# Mutations in an antibody Fv modelled against an archaeal Roadblock/LAMTOR2 protein

Target, a Roadblock/LAMTOR2 domain-containing protein from a Thorarchaeota archaeon: MPFDDIDEFEKEFSEGKLKIRIVELENGLLILLSDSEKYRMGHSAAAIPPSHTRPQPTSTGLFSTGPDSVLVRTLAERVADITKQMVMIVAGVQDLNPNTMIELMQLLKNHFVQ

Starting Fv: VH: QVQLQESGPGLVKPSETLSLTCTVSGFSLYIVWNHWVRQAPGKGLEWLGVIDTNGEAKYNTPFTSRLTISVDTSKNQFSLKLSSVTAADTAVYYCARVTLISKYHWGQGTLVTVSS VL: EIVLTQSPDFQSVTPKEKVTITCRASQSVEENLHWYQQKPDQSPKLLIKHADELLSGIPSRFSGSGSGTDFTLTINSLEAEDAATYYCQQNIGQRLTFGQGTKLEIK

A model of the two together, with the target as the first chain:
């Protein structure tokens, strides 16, 4: 039987196939990305949604610095903004780039109830 | 595993209030949408309304004057009250829960017959 | 508000044939259109979400397509257990709207 708190799927993006696993936690989402058959650690970020007193999401990155870290942080912030949940993204993906991020954001929007 | 179970009287007299409770078991989530849907014998699915975790409800237009949906988060329950029932309200009543990631969980359904 | 209209209402079908069911929305729902199967005395079962995403455990003979206002559920090579009523459903604004249903029977 599939797990009630996990949604897993694959999608073709302009630059290759990604596997995506979304885990629902009581108060947040954990999103795993992989460009291979198995999930692995990689560039990661945690984000919190906007609040009444802070209208923008905020985030921190893990396991990396530089441009790739910014992309994962941006994705986490946007998902937190849309879902109103705390979000952690673990991207076991080589060469996550802005084009893939745009496609991924649209895909994730389609999976979240608004 | 998440399970939803409808409970309440299976027979209600005309003009009275139909009252049902949905009890949810399994893991808990801060953000969910709790729906009531019914199906009259031989007919299609009819959405009645929804209540979110904050207690904000939306109702299908024909039911706005007769329908109240409520939630009791401490008991993991949400409820339906439909007033002034007639034979037309005889149906199988389903509760359903939708999560942020579009996971849908449905109850088994409970038949409610409106008859004198 | 949003009305979903299915076609046909009823179809009697020979096993192994291809079946197509359509759903038209009165205004765009983008990809937020879902398909359910319901057998007698059972709860509805989600088959396809977001127009074309087949759920785990659903046979590959089922597929979905469409975007905006026009959507299609296809059963490629119908099997006896596929006799059921099929509903399209949208959930924009946390309001569920169901199509009127399409009943499939086996000849």
């Amino acid at each position: 039987m599939p797990f009630d708190d996990i949604d897993e799927f694959e999608k073709e993006f302009s630059e290759g196939k990604l596997k995506i696993r979304i885990v629902e936690l009581e108060n947040g989402l954990l999103i795993l990305l992989s460009d291979s058959e198995k999930y692995r650690m990689g560039h990661s970020a945690a984000a919190i949604p906007p609040s009444h007193t802070r209208p923008q999401p905020t985030s921190t990155g893990l396991f990396s610095t530089g441009p790739d870290s910014v992309l994962v942080r941006t994705l986490a912030e946007r998902v937190a903004d849309i879902t109103k949940q705390m979000v952690m993204i673990v991207a076991g993906v080589q060469d996550l780039n802005p084009n893939t991020m745009i496609e991924l954001m649209q895909l994730l929007k389609n999976h979240f109830v608004q | 595993q998440v399970q939803l179970q409808e409970s309440g009287p299976g027979l209600v007299k005309p003009s009275e209030t139909l009252s049902l409770t949905c009890t949810v078991s399994g893991f808990s989530l801060y953000i969910v949408w709790n729906h009531w849907v019914r199906q009259a014998p031989g007919k299609g699915l009819e959405w009645l309304g929804v209540i979110d975790t904050n207690g904000e409800a939306k109702y299908n237009t024909p039911f706005t004057s007769r329908l109240t949906i409520s939630v009791d988060t401490s008991k993991n329950q949400f409820s339906l009250k439909l007033s002034s029932v007639t034979a037309a309200d005889t149906a199988v009543y389903y509760c359903a829960r939708v999560t942020l990631i579009s996971k849908y969980h449905w109850g088994q359904g409970t038949l409610v017959t409106v008859s004198s | 508000e949003i009305v979903l209209t299915q076609s046909p209402d009823f179809q009697s079908v020979t096993p192994k044939e291809k079946v197509t069911i359509t759903c038209r929305a009165s205004q765009s729902v983008e990809e937020n259109l879902h398909w359910y199967q319901q057998k007698p005395d059972q709860s509805p079962k989600l088959l396809i979400k977001h127009a074309d995403e087949l759920l785990s455990g659903i046979p590959s003979r089922f597929s979905g397509s469409g975007s905006g206002t026009d959507f299609t559920l296809t059963i490629n090579s119908l099997e006896a257990e596929d006799a059921a009523t099929y509903y399209c459903q949208q959930n924009i604004g946390q309001r569920l709207t169901f199509g009127q249903g399409t009943k499939l029977e086996i000849k």

The site spans the target's acidic N-terminal stretch (Asp4 to Asp7), a strand and loop from Ile22 to Asn27, Thr83 and Gln85, and the C-terminal region around His111. All structures and binding outcomes here are computed, not measured. Binder residues are labelled VH or VL, and numbering is sequential along each chain.

## 1. VH A57T

VH A57T scores above the starting design and becomes the running best. Neither alanine nor threonine makes a steady target contact at this CDR-H2 position, so any effect is presumably indirect. Elsewhere, VH Ile101 gains contacts with target Asp5, Ile6 and His111, while VH Tyr30 loses a backbone hydrogen bond to target Glu26.

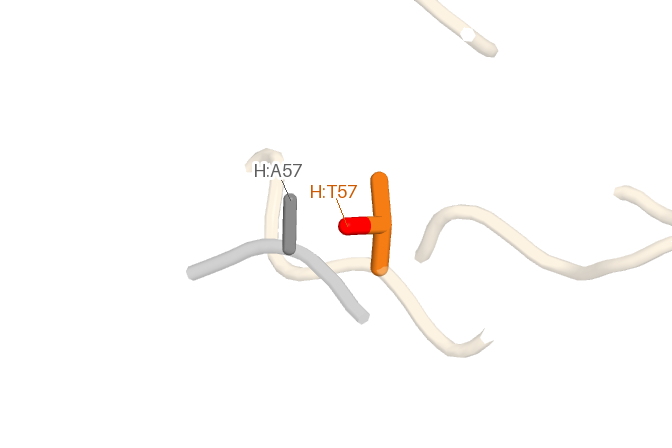
VH A57T, with the old side chain gray and the new one orange; target residues, blue in other close-ups, are too distant to appear. Dashes in these pictures mark polar contacts in a single prediction; the discussion ignores those that don't recur across predictions.

## 2. VL E30Y

VL E30Y is predicted to be damaging and is dropped. In CDR-L1, VL Glu30 only grazes target Gln106 and Asn110, and tyrosine finds no lasting partner. VH Leu100 and Ile101 also lose some packing, which may matter more than the local change.

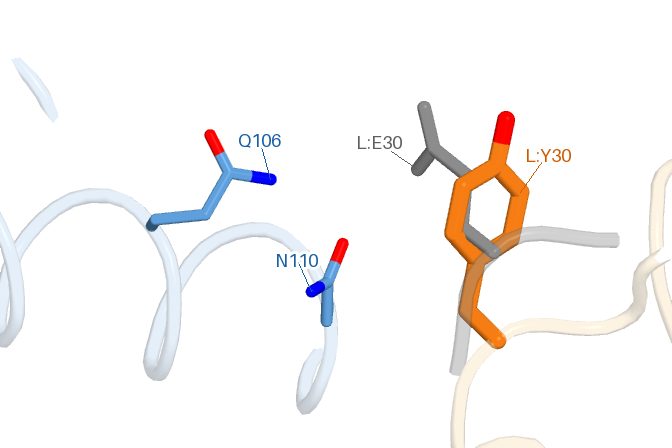
VL E30Y with target Gln106 and Asn110.

## 3. VH L29G

The VH L29G mutant scores above the running best and replaces it. VH Leu29, in CDR-H1, merely brushes target Asp4, Asp5 and Glu24, so little contact is sacrificed. With glycine, the backbones of VH Tyr30 and Ile31 both hydrogen-bond to target Glu24, suggesting that a more flexible loop settles better against the strand.

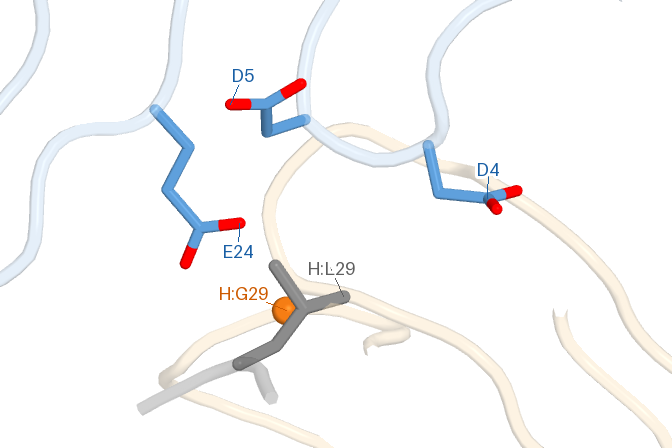
VH L29G with target Asp4, Asp5 and Glu24.

## 4. VH I101K

VH I101K scores far below the running best. In CDR-H3, VH Ile101 packs against target Asp5, Ile6, Ile22, Glu24 and Phe112. Lysine instead hydrogen-bonds to the backbone of target Phe3 and Ile6 and lies against Asp4 and Asp7, and the pose shifts. The acidic neighbors apparently cannot compensate for the hydrophobic packing that is lost.

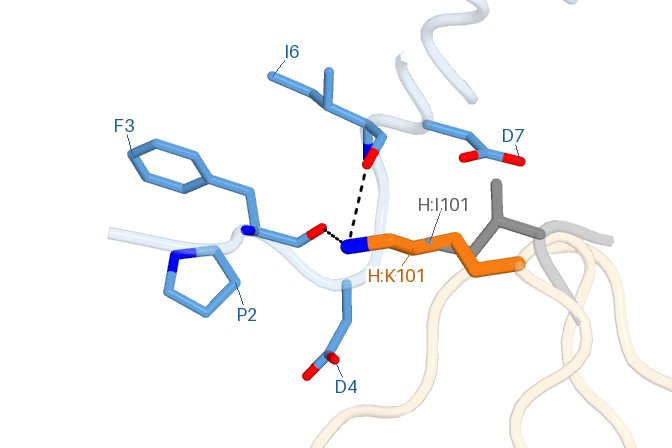
VH I101K with target Phe3, Asp4, Ile6 and Asp7, the old binder overlaid on the new pose.

## 5. VH Y30L and VH I101V

Together, VH Y30L and I101V are predicted to be damaging, and neither is kept. VH Leu30 stays on target Glu24 but trades Leu25 and Glu26 for Asn27, Gly28 and Gln85. The shorter VH Val101 no longer reaches target Ile6, Ile22 or Phe112. Either change could account for the decline.

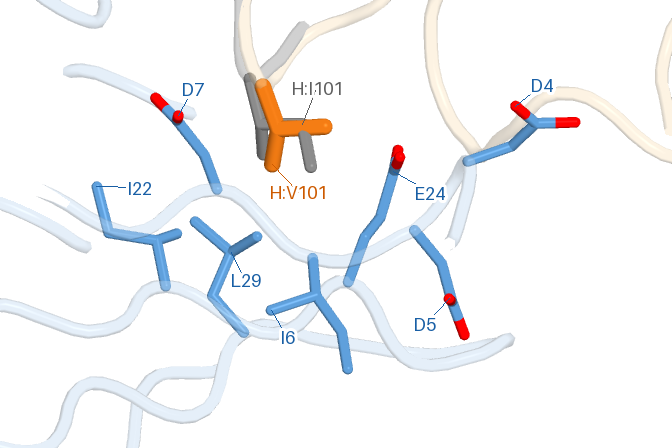
VH I101V with nearby target residues, including Asp5, Ile6, Ile22 and Glu24.

## 6. VH S28Y

VH S28Y is predicted to be advantageous and is carried forward. Serine at this CDR-H1 position has only marginal contact with target Asp4, and tyrosine has no steady contact. VH Val2 regains a backbone hydrogen bond to target Asp4, while VH Tyr30 and Ile31 lose theirs to target Glu24. These contacts do not clearly explain the gain.

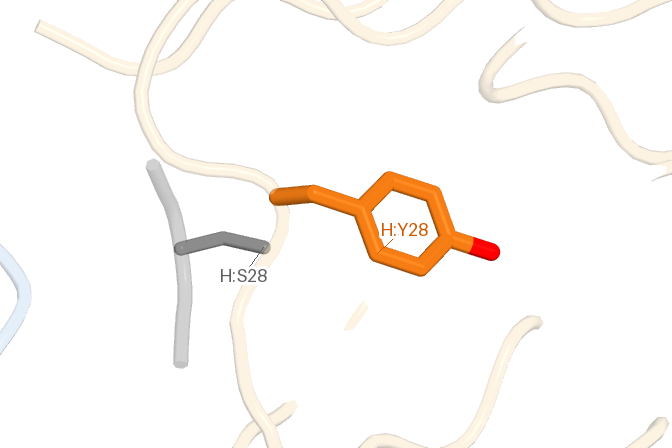
VH S28Y, with the old binder overlaid on the new pose.

## 7. VH I101Y

With VH I101Y, the design scores far below the running best. The mutant cannot be placed reliably on the target, so its contacts are unknown. A plausible inference is that the space isoleucine fills between target Ile6, Ile22 and Phe112 does not accept a large aromatic ring.

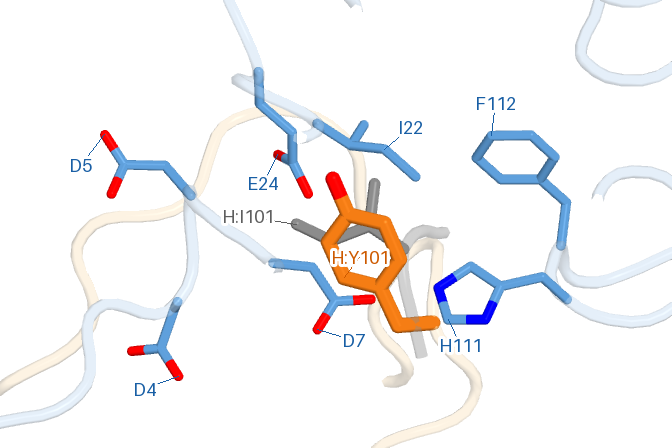
VH I101Y with target residues including Ile22, Glu24, His111 and Phe112.

## 8. VL Q94G

VL Q94G is predicted to be tolerated, scoring about level with the running best, which stays unchanged. Glycine removes the packing of VL Gln94, in CDR-L3, against target Val113, so that contact seems to contribute little.

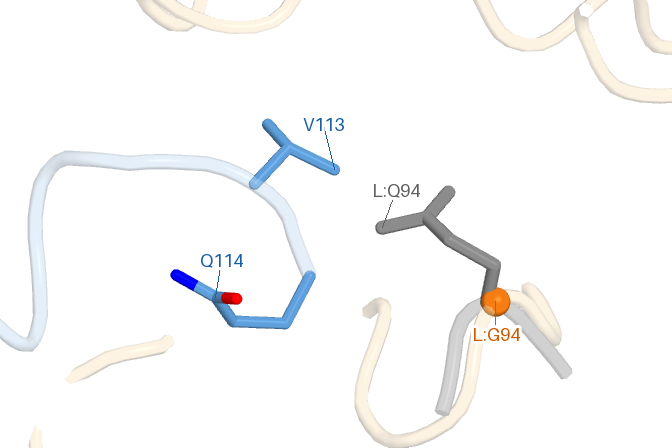
VL Q94G with target Val113 and Gln114.

## 9. VH L100Y and VL E53Q

The mutant combining VH L100Y and VL E53Q scores below the running best. In CDR-H3, VH Tyr100 keeps leucine's contacts with target Phe112 and Val113 and adds a hydrogen bond to the Thr83 backbone, but gives up Leu29 and Gln85. In CDR-L2, VL Gln53 removes a negative charge near target Asp7 and rests on Phe9. That change looks benign, making the tyrosine the likelier cause, although neither mutation is tested alone.

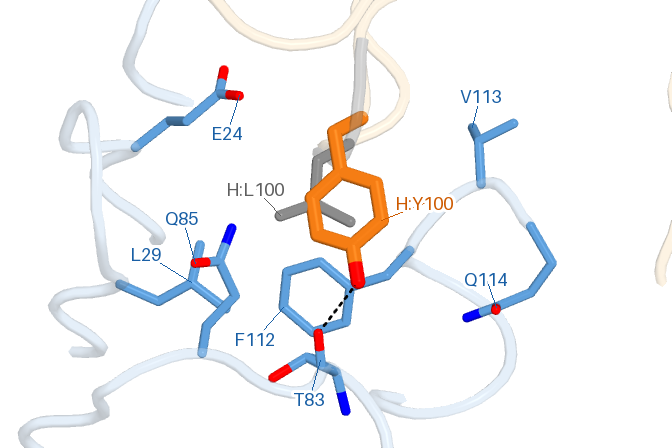
VH L100Y with target residues including Leu29, Thr83, Gln85, Phe112 and Val113.

## 10. VH Y30F

VH Y30F scores about the same as the running best and is not adopted. Phenylalanine lies against target Glu24, Leu25 and Glu26 just as tyrosine does, which suggests that the hydroxyl is dispensable.

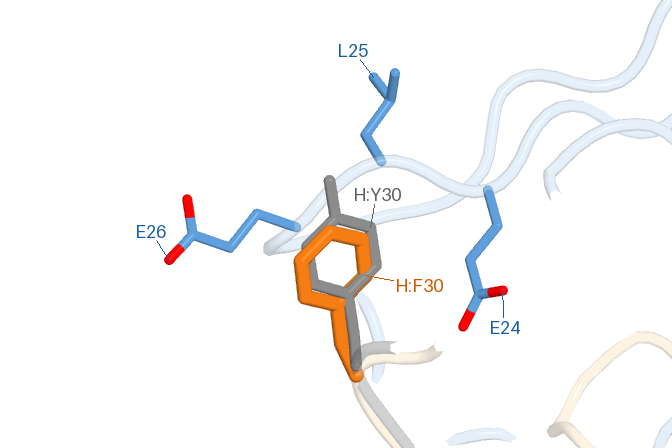
VH Y30F with target Glu24, Leu25 and Glu26.

## 11. VH Y30P

VH Y30P is predicted to be damaging, so tyrosine stays. Proline retains target Glu24 and Glu26 but exchanges Leu25 for Asn27 and Gln85, and VH Ile101 loses its backbone hydrogen bond to target His111. Leucine shifts similarly in mutant 5, so an aromatic ring may seat this loop best; proline's rigid backbone could also contribute.

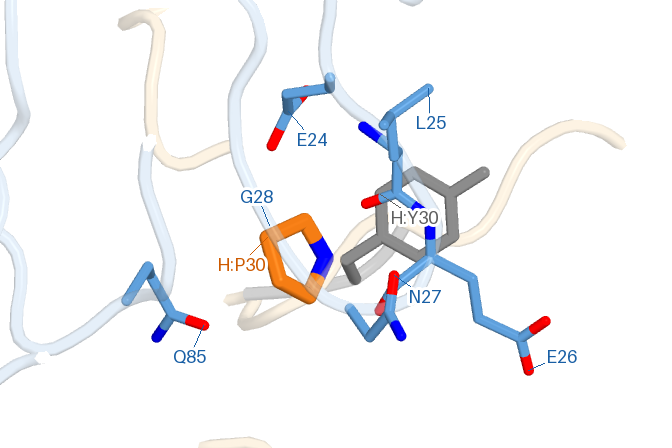
VH Y30P with target Glu24 to Gly28 and Gln85, the old binder overlaid on the new pose.

## 12. VL E53I

VL E53I scores above the running best and is retained. VL Glu53 holds a negative charge close to target Asp7, whereas isoleucine is neutral and packs against target Phe9. Relief of repulsion and a new hydrophobic contact probably both help. Glutamine makes similar changes in mutant 9, where the second mutation may mask a benefit.

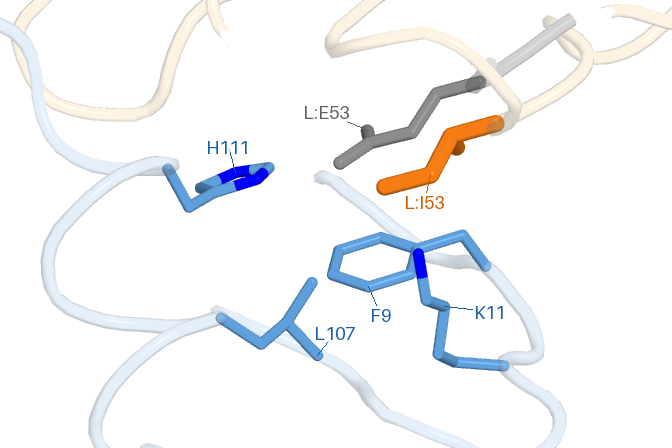
VL E53I with target Phe9, Lys11, Leu107 and His111.

## 13. VH Y28S and VL Q94G

Pairing VH Y28S with VL Q94G is predicted to be advantageous, and both enter the running best. VH residue 28 has no steady target contact before or after, and VL Gly94 gives up target Val113 and only skims Gln114. Elsewhere, VH Trp33 and Leu100 also release target Val113, VH Val98 meets target Gln114, and VH Tyr30 recovers its backbone hydrogen bond to target Glu24. Because VH Tyr28 is favored in mutant 6 and VL Gly94 is neutral in mutant 8, the gain appears to depend on context and cannot be assigned to either mutation.

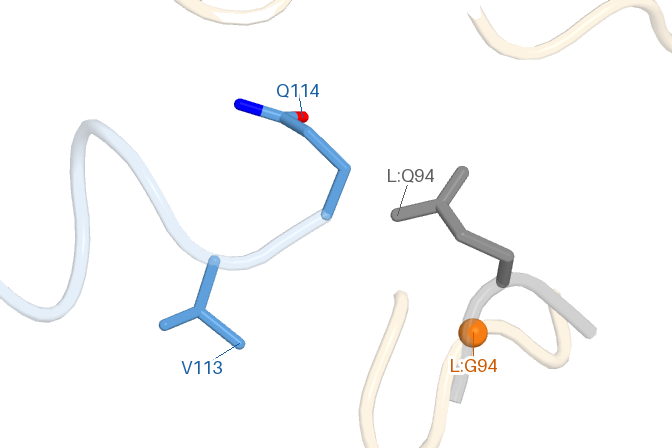
VL Q94G in the double mutant, with target Val113 and Gln114.

## 14. VH K103F

VH K103F is predicted to be severely damaging and is discarded. VH Lys103, in CDR-H3, lies against target Asp4 and Asp7 and hydrogen-bonds to the Ile6 backbone. Phenylalanine touches the same residues but offers neither a side-chain hydrogen bond nor a positive charge, which this acidic stretch probably prefers.

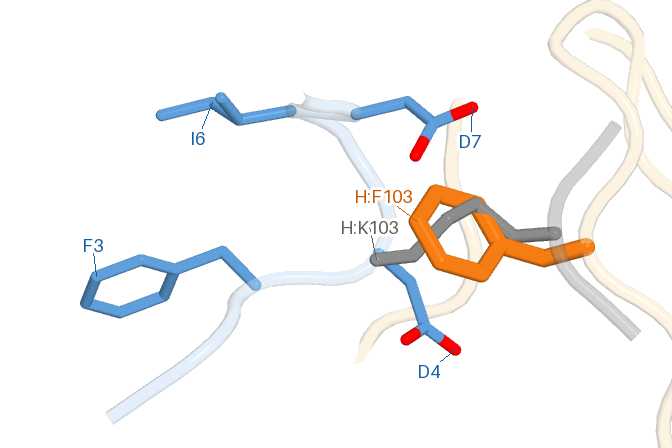
VH K103F with target Phe3, Asp4, Ile6 and Asp7.

## 15. VL N32H and VL K49H

VL N32H with VL K49H scores far below the running best. In CDR-L1, the hydrogen bond from VL Asn32 to target Asn110 disappears. In the framework, the salt bridge from VL Lys49 to target Asp7 gives way to glancing contacts with Asn110 and His111, consistent with histidine being shorter and mostly uncharged. VH Ile101 also loses target Ile22 and Glu24. The two mutations' contributions cannot be separated.

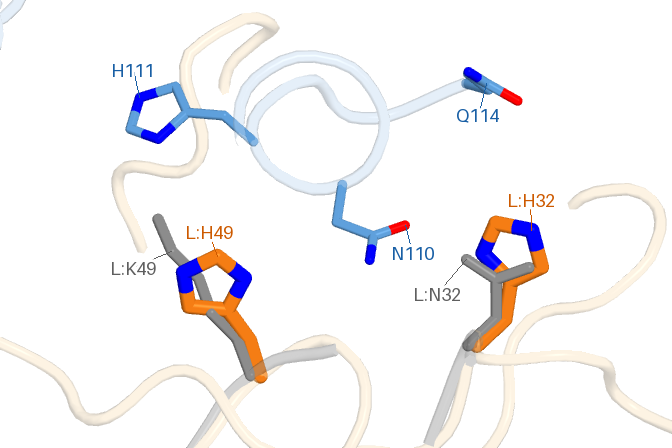
VL N32H and K49H with target Asn110, His111 and Gln114, the old binder overlaid on the new pose.

## The best design

Mutant 13 is the best of the series and scores far above the start. It carries VH L29G, VH A57T, VL E53I and VL Q94G, with serine restored at VH position 28.

Final sequence: VH: QVQLQESGPGLVKPSETLSLTCTVSGFSGYIVWNHWVRQAPGKGLEWLGVIDTNGETKYNTPFTSRLTISVDTSKNQFSLKLSSVTAADTAVYYCARVTLISKYHWGQGTLVTVSS VL: EIVLTQSPDFQSVTPKEKVTITCRASQSVEENLHWYQQKPDQSPKLLIKHADILLSGIPSRFSGSGSGTDFTLTINSLEAEDAATYYCQQNIGGRLTFGQGTKLEIK

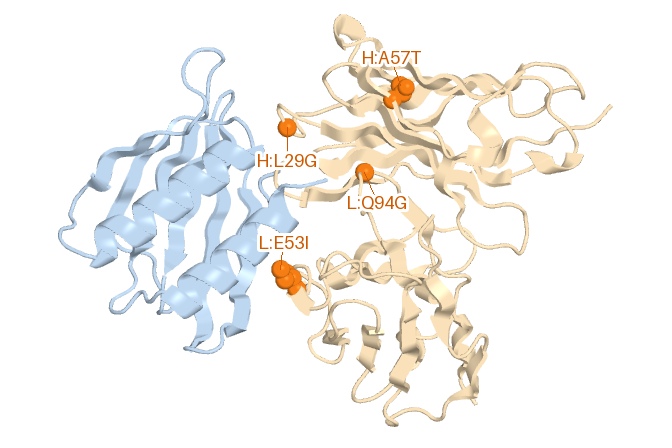
The final complex, with the target pale blue, the binder pale orange and side chains that differ from the start as orange spheres.

## What the predictions favor

The predictions favor an interface centered on CDR-H3. At VH 101, isoleucine suits the patch around target Ile6 and Ile22, whereas lysine and tyrosine are strongly disfavored. At VH 103, a positively charged hydrogen-bond donor suits the acidic N-terminal stretch far better than phenylalanine. VH Leu100 covers target Leu29 and Phe112, though its support comes only from a double mutant.

In CDR-H1, the preference is for an aromatic ring over proline at VH 30, and for glycine over leucine at VH 29. At VL 53, a hydrophobic side chain against target Phe9 is favored over an acid near Asp7. The polar contacts of VL Lys49 with target Asp7 and VL Asn32 with target Asn110 appear worth keeping, at least as a pair, and glutamate is preferred to tyrosine at VL 30. Predicted effects at VH 28, VH 57 and VL 94 seem indirect or context-dependent, and may not transfer to another binder.